# Side-chain changes in a minibinder modelled against a bacterial GATase1 domain

The target was a bacterial glutamine amidotransferase (GATase1) domain.

Target sequence: MKHILVIIHQPTSETGRLGQILTSYGYQLDIRLPSHGDSLPGYLDKHDAVIVFGGSMSANDENISPHIRTELNWIPLVLESKKPYLGICLGAQLLAKVLGAKVSVHPQDIHEIGYFPITPTIEGQDYFHDLEYVYQWHREGFELPSGAVLLATGKTFENQAFCYEKTAYGLQFHPEINGALMQRWIERDMEQLTLPGSQSVIEQLRRHRLYGIQGEKWLKTFIPLWINSIQSEQRLQLEKRSD

Starting binder sequence: MSLEKKIKKLRKKAAKLAKKVEGIDELVDILDDVKDNPDESPDPEYELKLVEEVLKKAEKYVKKKKKKK

Co-folded model of the target and the binder:
């Protein structure tokens, strides 16, 4: 039985199309909510991979939100296990912080809310080819951690995707978004659509029609590459030895 | 209600409100695009929920302006 450990940060959090695709591939989701008392496992022998989703808190809140401190102390265990790690928004920022990078707001407090363009780096071409616009809802971004490979860039927040040691990925954007989730986020947080860097409901609708299917197709190609990163790393090491 | 019937209903409302509220004409364009290109939307039912919500707010705005006249 294949298991993915999933960390969410609010009771209303949803795994969106990421959870739908993983379930369609035969994975069972072990969903944990540390802010409401769920434990983080000390050993990952029962899990094939880890996903840490976004949330309304900051990666810098370890002194006022005990669950942020707990997650920051726990993520190094995941990295040492060499299990695939995928951090989304807050989950990427937590990973970056664990790796010694700063997490901060834009200097002019500009947000990204809606569909924004990204550009793959040379190293990111195989992963992000044909992913032009991604769904965002965030105020903070991250520096590129030392030793990480930058895979995609953006305008307002330069660092959009990175990989650390082939198995740990951080994505600033929300690949899990679907129409249902977008509709609920907009309804819940309509007042934020007046912030600098936000898109109107109409603009978000227009861009979702243009780029929503593209994002779904991308996620279906990305998930196997990420989950099988241990096998890909092992195959690459064997090829290097044959030299 | 079928997706086609909901589009038609929302379009009629949007066209009427577009005469009174700036920006609502863009919703008419979106609704026409959903009707004409149904396979280009991954989630048309949720897109229509958002259109309906925007139109609802536009209606309230128009009603407030009429009470002041």
């Amino acid at each position: 039985m294949k298991h993915i450990l999933v960390i969410i940060h609010q009771p209303t959090s949803e795994t969106g199309r990421l959870g739908q695709i993983l379930t369609s591939y035969g994975y069972q989701l072990d969903i944990r909510l540390p802010s409401h008392g769920d434990s983080l496992p000390g050993y990952l022998d029962k899990h094939d991979a880890v996903i840490v989703f976004g949330g309304s808190m900051s990666a810098n809140d370890e002194n006022i939100s005990p669950h942020i401190r707990t997650e920051l102390n726990w993520i190094p265990l995941v990295l040492e296990s060499k299990k695939p790690y995928l951090g989304i928004c807050l989950g990427a920022q937590l990973l970056a912080k664990v790796l010694g990078a700063k997490v901060s707001v834009h200097p002019q407090d500009i947000h990204e809310i809606g569909y924004f363009p990204i550009t793959p780096t040379i190293e990111g071409q195989d992963y992000f080819h044909d992913l032009e616009y991604v769904y965002q809802w965030h105020r903070e971004g991250f520096e590129l951690p030392s030793g990480a490979v930058l895979l995609a860039t953006g305008k307002t927040f330069e660092n959009q995707a990175f990989c650390y040691e082939k198995t740990a990925y951080g994505l600033q954007f929300h690949p899990e978004i679907n129409g249902a989730l977008m509709q609920r986020w907009i309804e819940r947080d309509m007042e934020q659509l007046t912030l600098p860097g936000s898109q109107s409901v109409i603009e978000q609708l227009r861009r979702h029609r243009l780029y929503g299917i593209q994002g779904e197709k991308w996620l279906k190609t990305f998930i196997p590459l990420w989950i099988n990163s241990i096998q890909s790393e092992q195959r690459l090491q064997l090829e290097k030895r044959s030299d | 209600m079928s997706l086609e019937k909901k589009i038609k209903k929302l379009r009629k409302k949007a066209a009427k409100l577009a005469k009174k509220v700036e920006g609502i004409d863009e919703l008419v364009d979106i609704l026409d695009d959903v009707k004409d290109n149904p396979d280009e939307s991954p989630d048309p039912e949720y897109e229509l929920k958002l259109v309906e919500e925007v139109l609802k707010k536009a209606e309230k705005y128009v009603k407030k302006k009429k009470k002041k006249k």

All structures and binding outcomes described here came from computation rather than experiment.

## 1. L27→S/K57→E

In the starting binder, the first incumbent, L27 (helix 2) rested against target I202 and K57 (helix 3) against target M190. Introducing L27→S/K57→E was predicted to lower binding sharply. No reliable pose emerged, and the variant was dropped. Both changes offered shorter, polar side chains to hydrophobic partners, a plausible but unresolved cause.

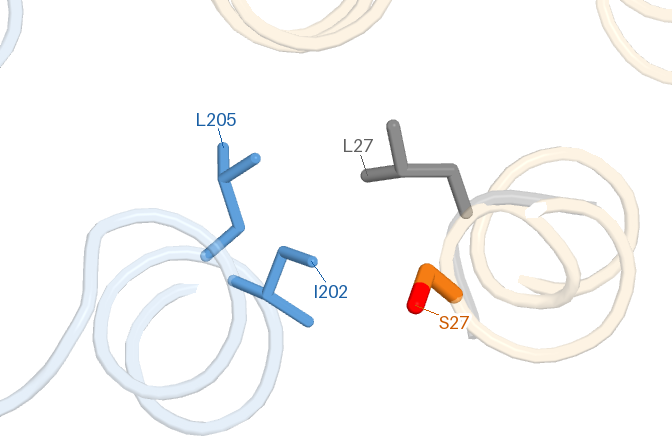
L27→S beside target I202 and L205, with the variant laid onto the earlier pose (old side chain gray, new one orange, target residues blue). Here and below, any dashes link polar atoms that lie close in one sampled model; the discussion ignores those that don't recur across predictions.

## 2. V34→P/D39→F

Binder V34 (helix 2) lay against target R209, while loop residue D39 grazed target I213. Carrying V34→P/D39→F, the binder was expected to attach far less firmly. It could not be placed with confidence, and the incumbent stood. Proline lacks a backbone NH and may have distorted helix 2, although the phenylalanine could also have contributed.

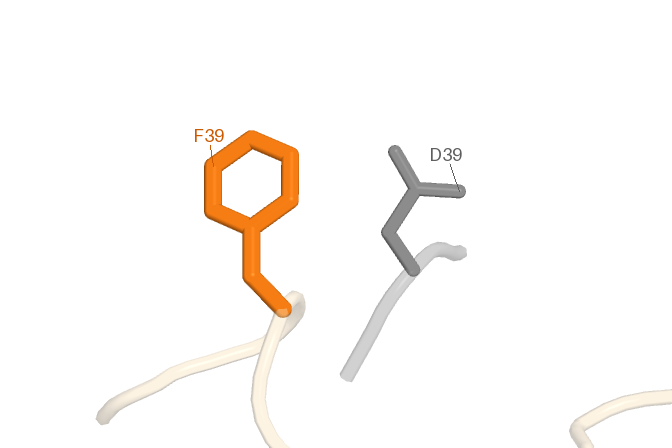
D39→F, with no target residue close enough to be drawn.

## 3. V34→I/K57→Q

These changes replaced the binder side chains lying against target R209 and M190, respectively. The V34→I/K57→Q variant's predicted grip was tighter than before, and it became the incumbent. I34 kept the R209 contact, binder D33 newly leaned against that arginine, and Q57 had no persistent partner. Isoleucine may have better supported the arginine's aliphatic stem, but neither change was tested alone.

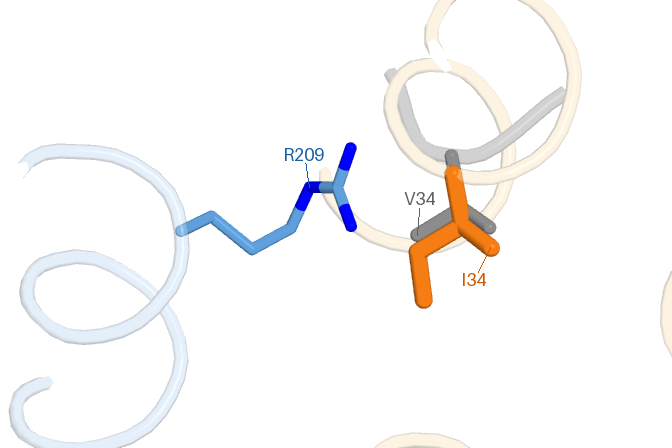
V34→I beside target R209.

## 4. G23→F/E40→L/P42→Y

Among these binder loop residues, G23 brushed target I202, E40 brushed R209 and I213, and P42 sat against I213. G23→F/E40→L/P42→Y left a much weaker predicted binder. The variant had no dependable pose and was discarded. Bulky side chains may have crowded the interface or disturbed the loops.

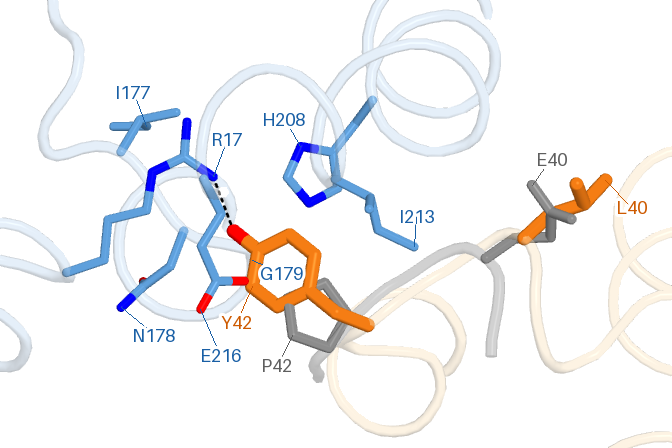
P42→Y and E40→L near target R17, G179, H208 and I213.

## 5. D33→A/I34→E/Y46→M

Binder D33 (helix 2) formed a salt bridge and a backbone hydrogen bond with target R209, which I34 also touched. Y46 (helix 3) covered target G179 and A180. Introducing D33→A/I34→E/Y46→M was predicted to reduce binding greatly. The model settled on no credible complex, and the incumbent remained. Losing an ion pair, a nonpolar contact and an aromatic ring together obscured which mattered most.

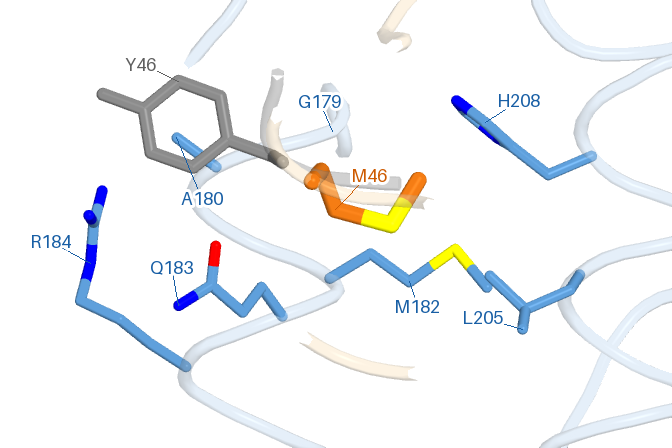
Y46→M near target G179, A180 and Q183.

## 6. P42→G

Binder P42, in the loop before helix 3, rested on target I213. Carrying P42→G, the binder was predicted to attach more firmly, and this variant became the incumbent. G42 only skimmed I213, so the contacts did not explain the gain. Glycine may have let the loop relax into a conformation that neither proline nor tyrosine would readily adopt.

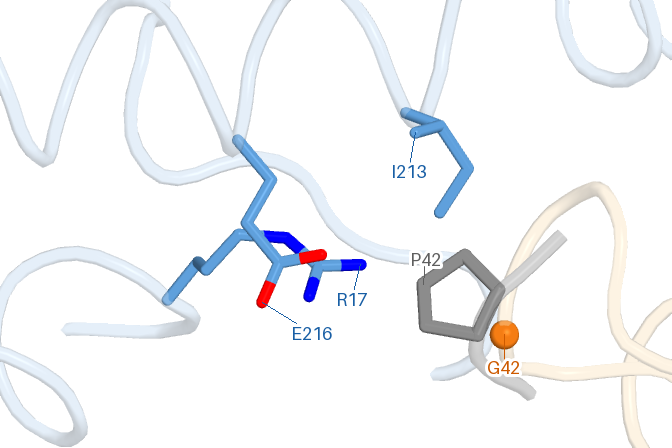
P42→G near target R17, I213 and E216.

## 7. G23→K/E47→D

Binder G23 lay at the edge of target I202, while E47 (helix 3) touched target L205 and R209 and formed a salt bridge with the latter. The G23→K/E47→D variant's modelled grip was far looser than before, and it was rejected.

The pose shifted. D47 kept only the salt bridge, and K23 found no lasting partner. The backbones of binder I34, P38 and E40 gained hydrogen bonds to R209, but E26, Y46 and L50 lost contact with target I202, A180 and Q183, respectively. The new bonds apparently did not compensate for packing lost across the site.

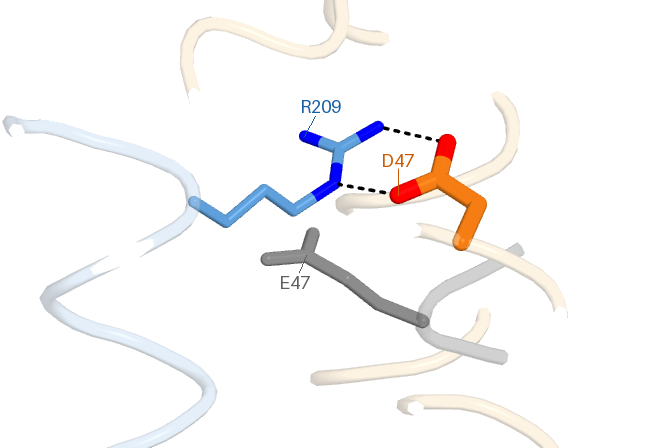
E47→D beside target R209, with the old binder laid onto the new pose.

## 8. E26→L/D33→V/E47→A

Binder E26 (helix 2) touched target I202 and paired with R206, while D33 and E47 both paired with target R209. E26→L/D33→V/E47→A left a far weaker binder in the prediction. No trustworthy pose was found, and the incumbent stayed. Removing these carboxylates together probably deprived the target's arginines of charge partners.

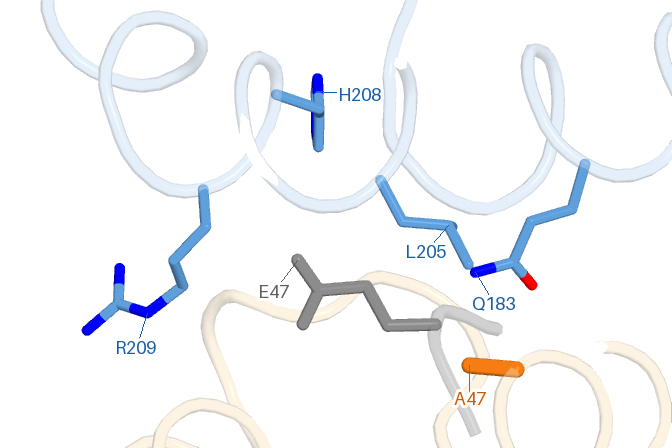
E47→A near target Q183, L205, H208 and R209.

## 9. I30→V

Binder I30 (helix 2) lightly touched target I202, L205 and R206. Introducing I30→V was predicted to lower binding, and the change was not kept. V30 only grazed target R209. Binder E40 gained contact with R209, but E26 lost I202. The missing methylene may have altered how helix 2 sat, suggesting that even light contacts helped to position it.

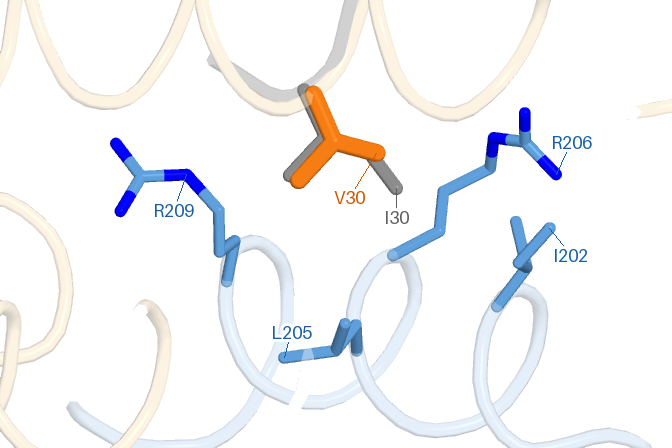
I30→V near target I202, L205, R206 and R209.

## 10. S41→A/E47→R/K49→R

Binder loop residue S41 skirted target R17, H208, R209 and I213. On helix 3, E47 touched target L205 and paired with R209, and K49 lay against target Q183. Carrying S41→A/E47→R/K49→R, the binder was expected to attach much less firmly. Its placement was uncertain, and it was discarded. Repulsion between R47 and R209 was a likely cause, though not an isolated one.

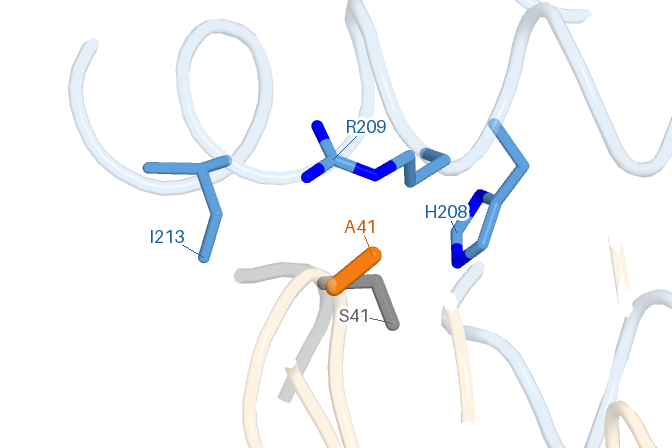
S41→A near target H208, R209 and I213.

## 11. D43→P

Binder loop residue D43 touched target G179 and hydrogen-bonded to its backbone. The D43→P variant's predicted grip was about as tight as before, and the incumbent was retained. P43 made no stable contact, but binder S41 gained a hydrogen bond to the backbone of target H208, perhaps offsetting the loss.

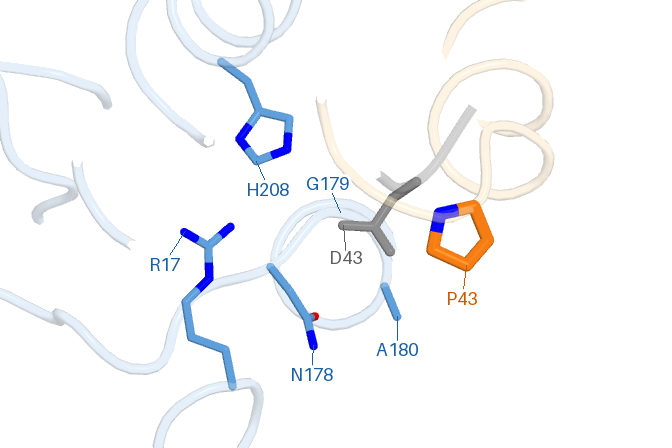
D43→P near target N178, G179, A180 and H208.

## 12. N37→E/E47→D

The backbone of binder loop residue N37 hydrogen-bonded to target R209, while E47 bridged to that arginine and touched target L205. N37→E/E47→D left a weaker predicted binder and was set aside. The hydrogen bond, salt bridge and L205 contact all survived, and binder I30 and S41 settled against L205 and R209, respectively. These contacts did not account for the decline.

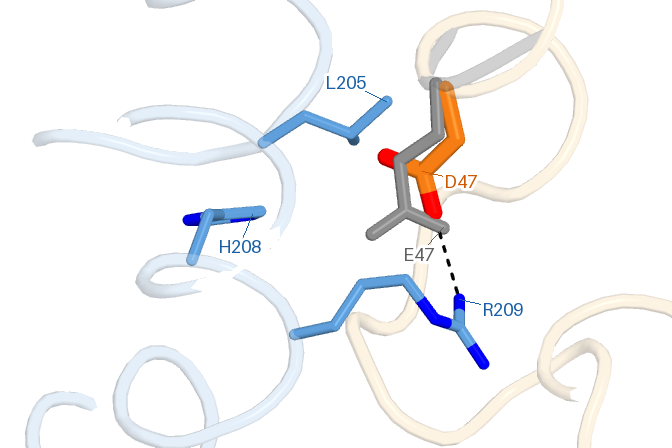
E47→D near target L205, H208 and R209.

## 13. E47→D

Here binder E47, which lay against target L205 and paired with R209, was shortened alone. Introducing E47→D was predicted to leave binding essentially intact, so the incumbent stayed. D47 kept the salt bridge and L205 contact. Binder I30 moved against L205, while S41 met target H208 and hydrogen-bonded to R209. Either acid therefore seemed adequate, implicating G23→K and N37→E, alone or combined with D47, in the losses of variants 7 and 12.

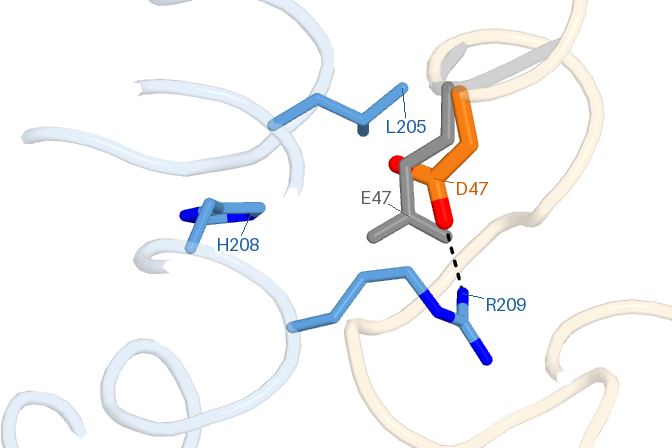
E47→D as a single change, near target L205, H208 and R209.

## 14. E26→K

Binder E26 rested on target I202 and formed a salt bridge with R206. Carrying E26→K, the binder was modelled to attach with roughly equal firmness, and the change was not adopted. K26 kept the I202 contact without the salt bridge. That ion pair appeared dispensable, pointing toward the changes at D33 and E47 as likelier causes in variant 8.

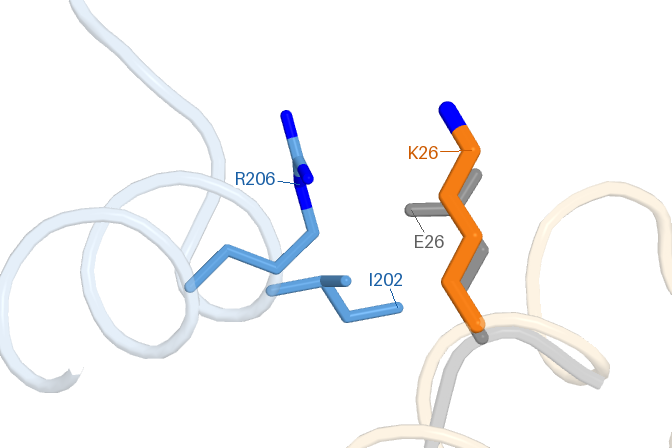
E26→K beside target I202 and R206.

## 15. L27→M/D33→Y/L50→R

Binder L27 now only brushed target I202 and L205, and D33 paired with target R209. L50 (helix 3) nestled among target Q183, I186, V201 and L205. The L27→M/D33→Y/L50→R variant's predicted grip was much looser than before. It gave no convincing pose and was rejected. Placing a charge in the largely hydrophobic patch was probably costly, as may have been the loss of D33's salt bridge.

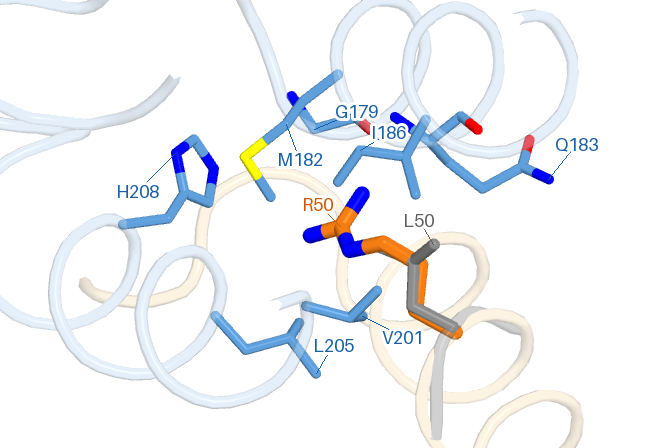
L50→R near target Q183, I186, V201 and L205, with the variant laid onto the earlier pose.

## 16. E40→K/D43→P/E53→L

In the binder's loop, E40 grazed target R209 and I213, and D43 hydrogen-bonded to the backbone of target G179. E53 (helix 3) lay against target M190. E40→K/D43→P/E53→L left a stronger predicted binder, which became the incumbent.

K40 lay along R209 and hydrogen-bonded to its backbone despite their shared positive charge. L53 kept the M190 contact, offering a nonpolar surface better suited to methionine. P43 again lacked a steady partner, and binder S41 again bonded to the backbone of target H208. Because D43→P alone had been neutral, the gain probably involved K40, L53 or both.

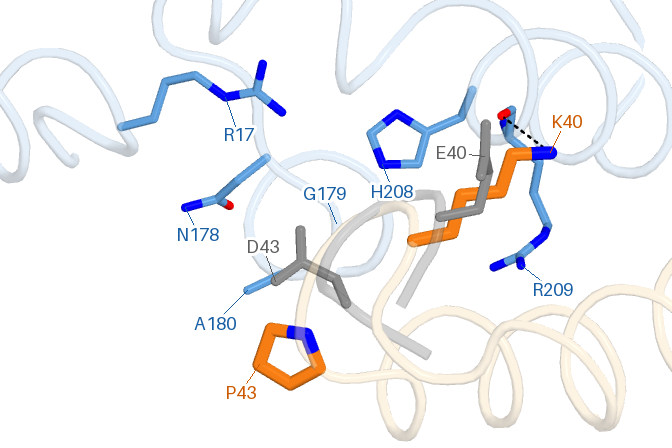
E40→K and D43→P near target G179, H208 and R209.

## 17. I30→W/Y46→M

In the incumbent, I30 touched target R206, and Y46 covered target G179, A180 and Q183. Introducing I30→W/Y46→M was predicted to lower binding substantially, and the variant was dropped.

W30 lay against target L205 and hydrogen-bonded to its backbone, while M46 kept A180 and Q183 but lost G179. Binder S41 exchanged its bond to target H208 for one to R209, E47 traded packing against R209 for G179, and E26 lost target I202. The bulky indole may have displaced neighbouring contacts, or methionine may have substituted poorly for a flat ring.

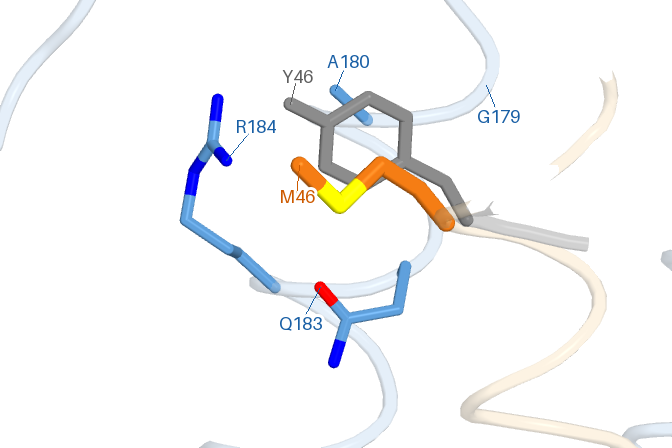
Y46→M near target G179, A180, Q183 and R184.

## 18. Y46→W

Binder Y46, lying over target G179, A180 and Q183, was changed alone. Carrying Y46→W, the binder was expected to attach far less firmly, and the incumbent was kept. W46 preserved those contacts and also reached target L205 and H208. However, binder S41 lost its hydrogen bond to the H208 backbone, and K40's charge moved away from target R209. The larger ring may have pushed the loop aside. Together with the methionine variants, this suggested a site fitted to tyrosine's shape.

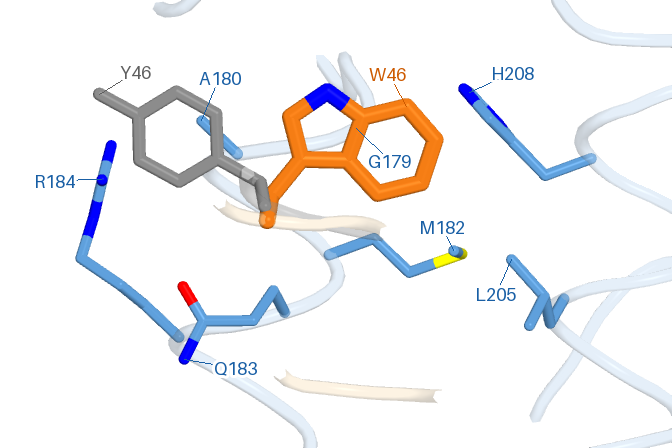
Y46→W near target G179, A180, Q183, L205 and H208.

## The final design and the target's preferences

The best design was variant 16, which carried V34→I/E40→K/P42→G/D43→P/E53→L/K57→Q. Its interface was modelled with confidence, and its predicted binding was far stronger than that of the starting binder.

Final binder sequence: MSLEKKIKKLRKKAAKLAKKVEGIDELVDILDDIKDNPDKSGPPEYELKLVELVLKQAEKYVKKKKKKK

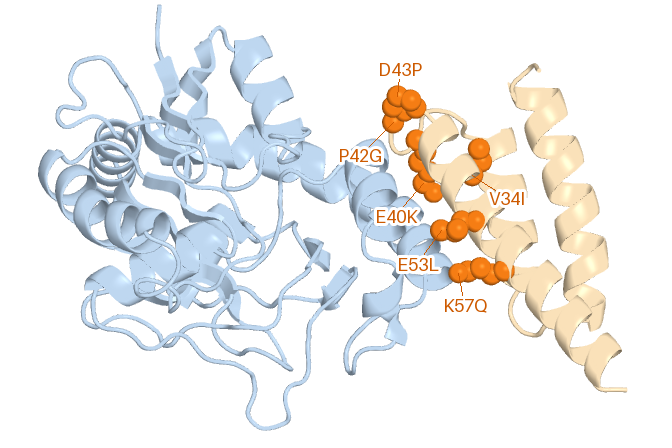
The final complex, with the target in pale blue, the binder in pale orange and side chains differing from the start as orange spheres.

The predictions favored a binder that surrounded target R209, with acids at binder positions 33 and 47, isoleucine at 34, and hydrogen bonds involving N37 and K40. Glutamate or aspartate served at 47. The adjoining loop did better with glycine than proline at 42 and tolerated proline at 43, where it accompanied a bond from S41 to the target's H208 backbone.

On helix 3, the favored design placed tyrosine at 46 over target G179, A180 and Q183, with K49 also against Q183. L50 and V54 met the hydrophobic patch formed by target I186, V201, I202 and L205, and L53 met M190. On helix 2, isoleucine was preferred at 30, while position 26 accepted either charge against target I202.

Among single changes, the predictions disfavored valine at 30 and tryptophan at 46. With less certainty, because the changes came in combination, they argued against removing the acids around R209, placing arginine at 47 or 50, putting proline in helix 2, enlarging G23 or using glutamate at 37.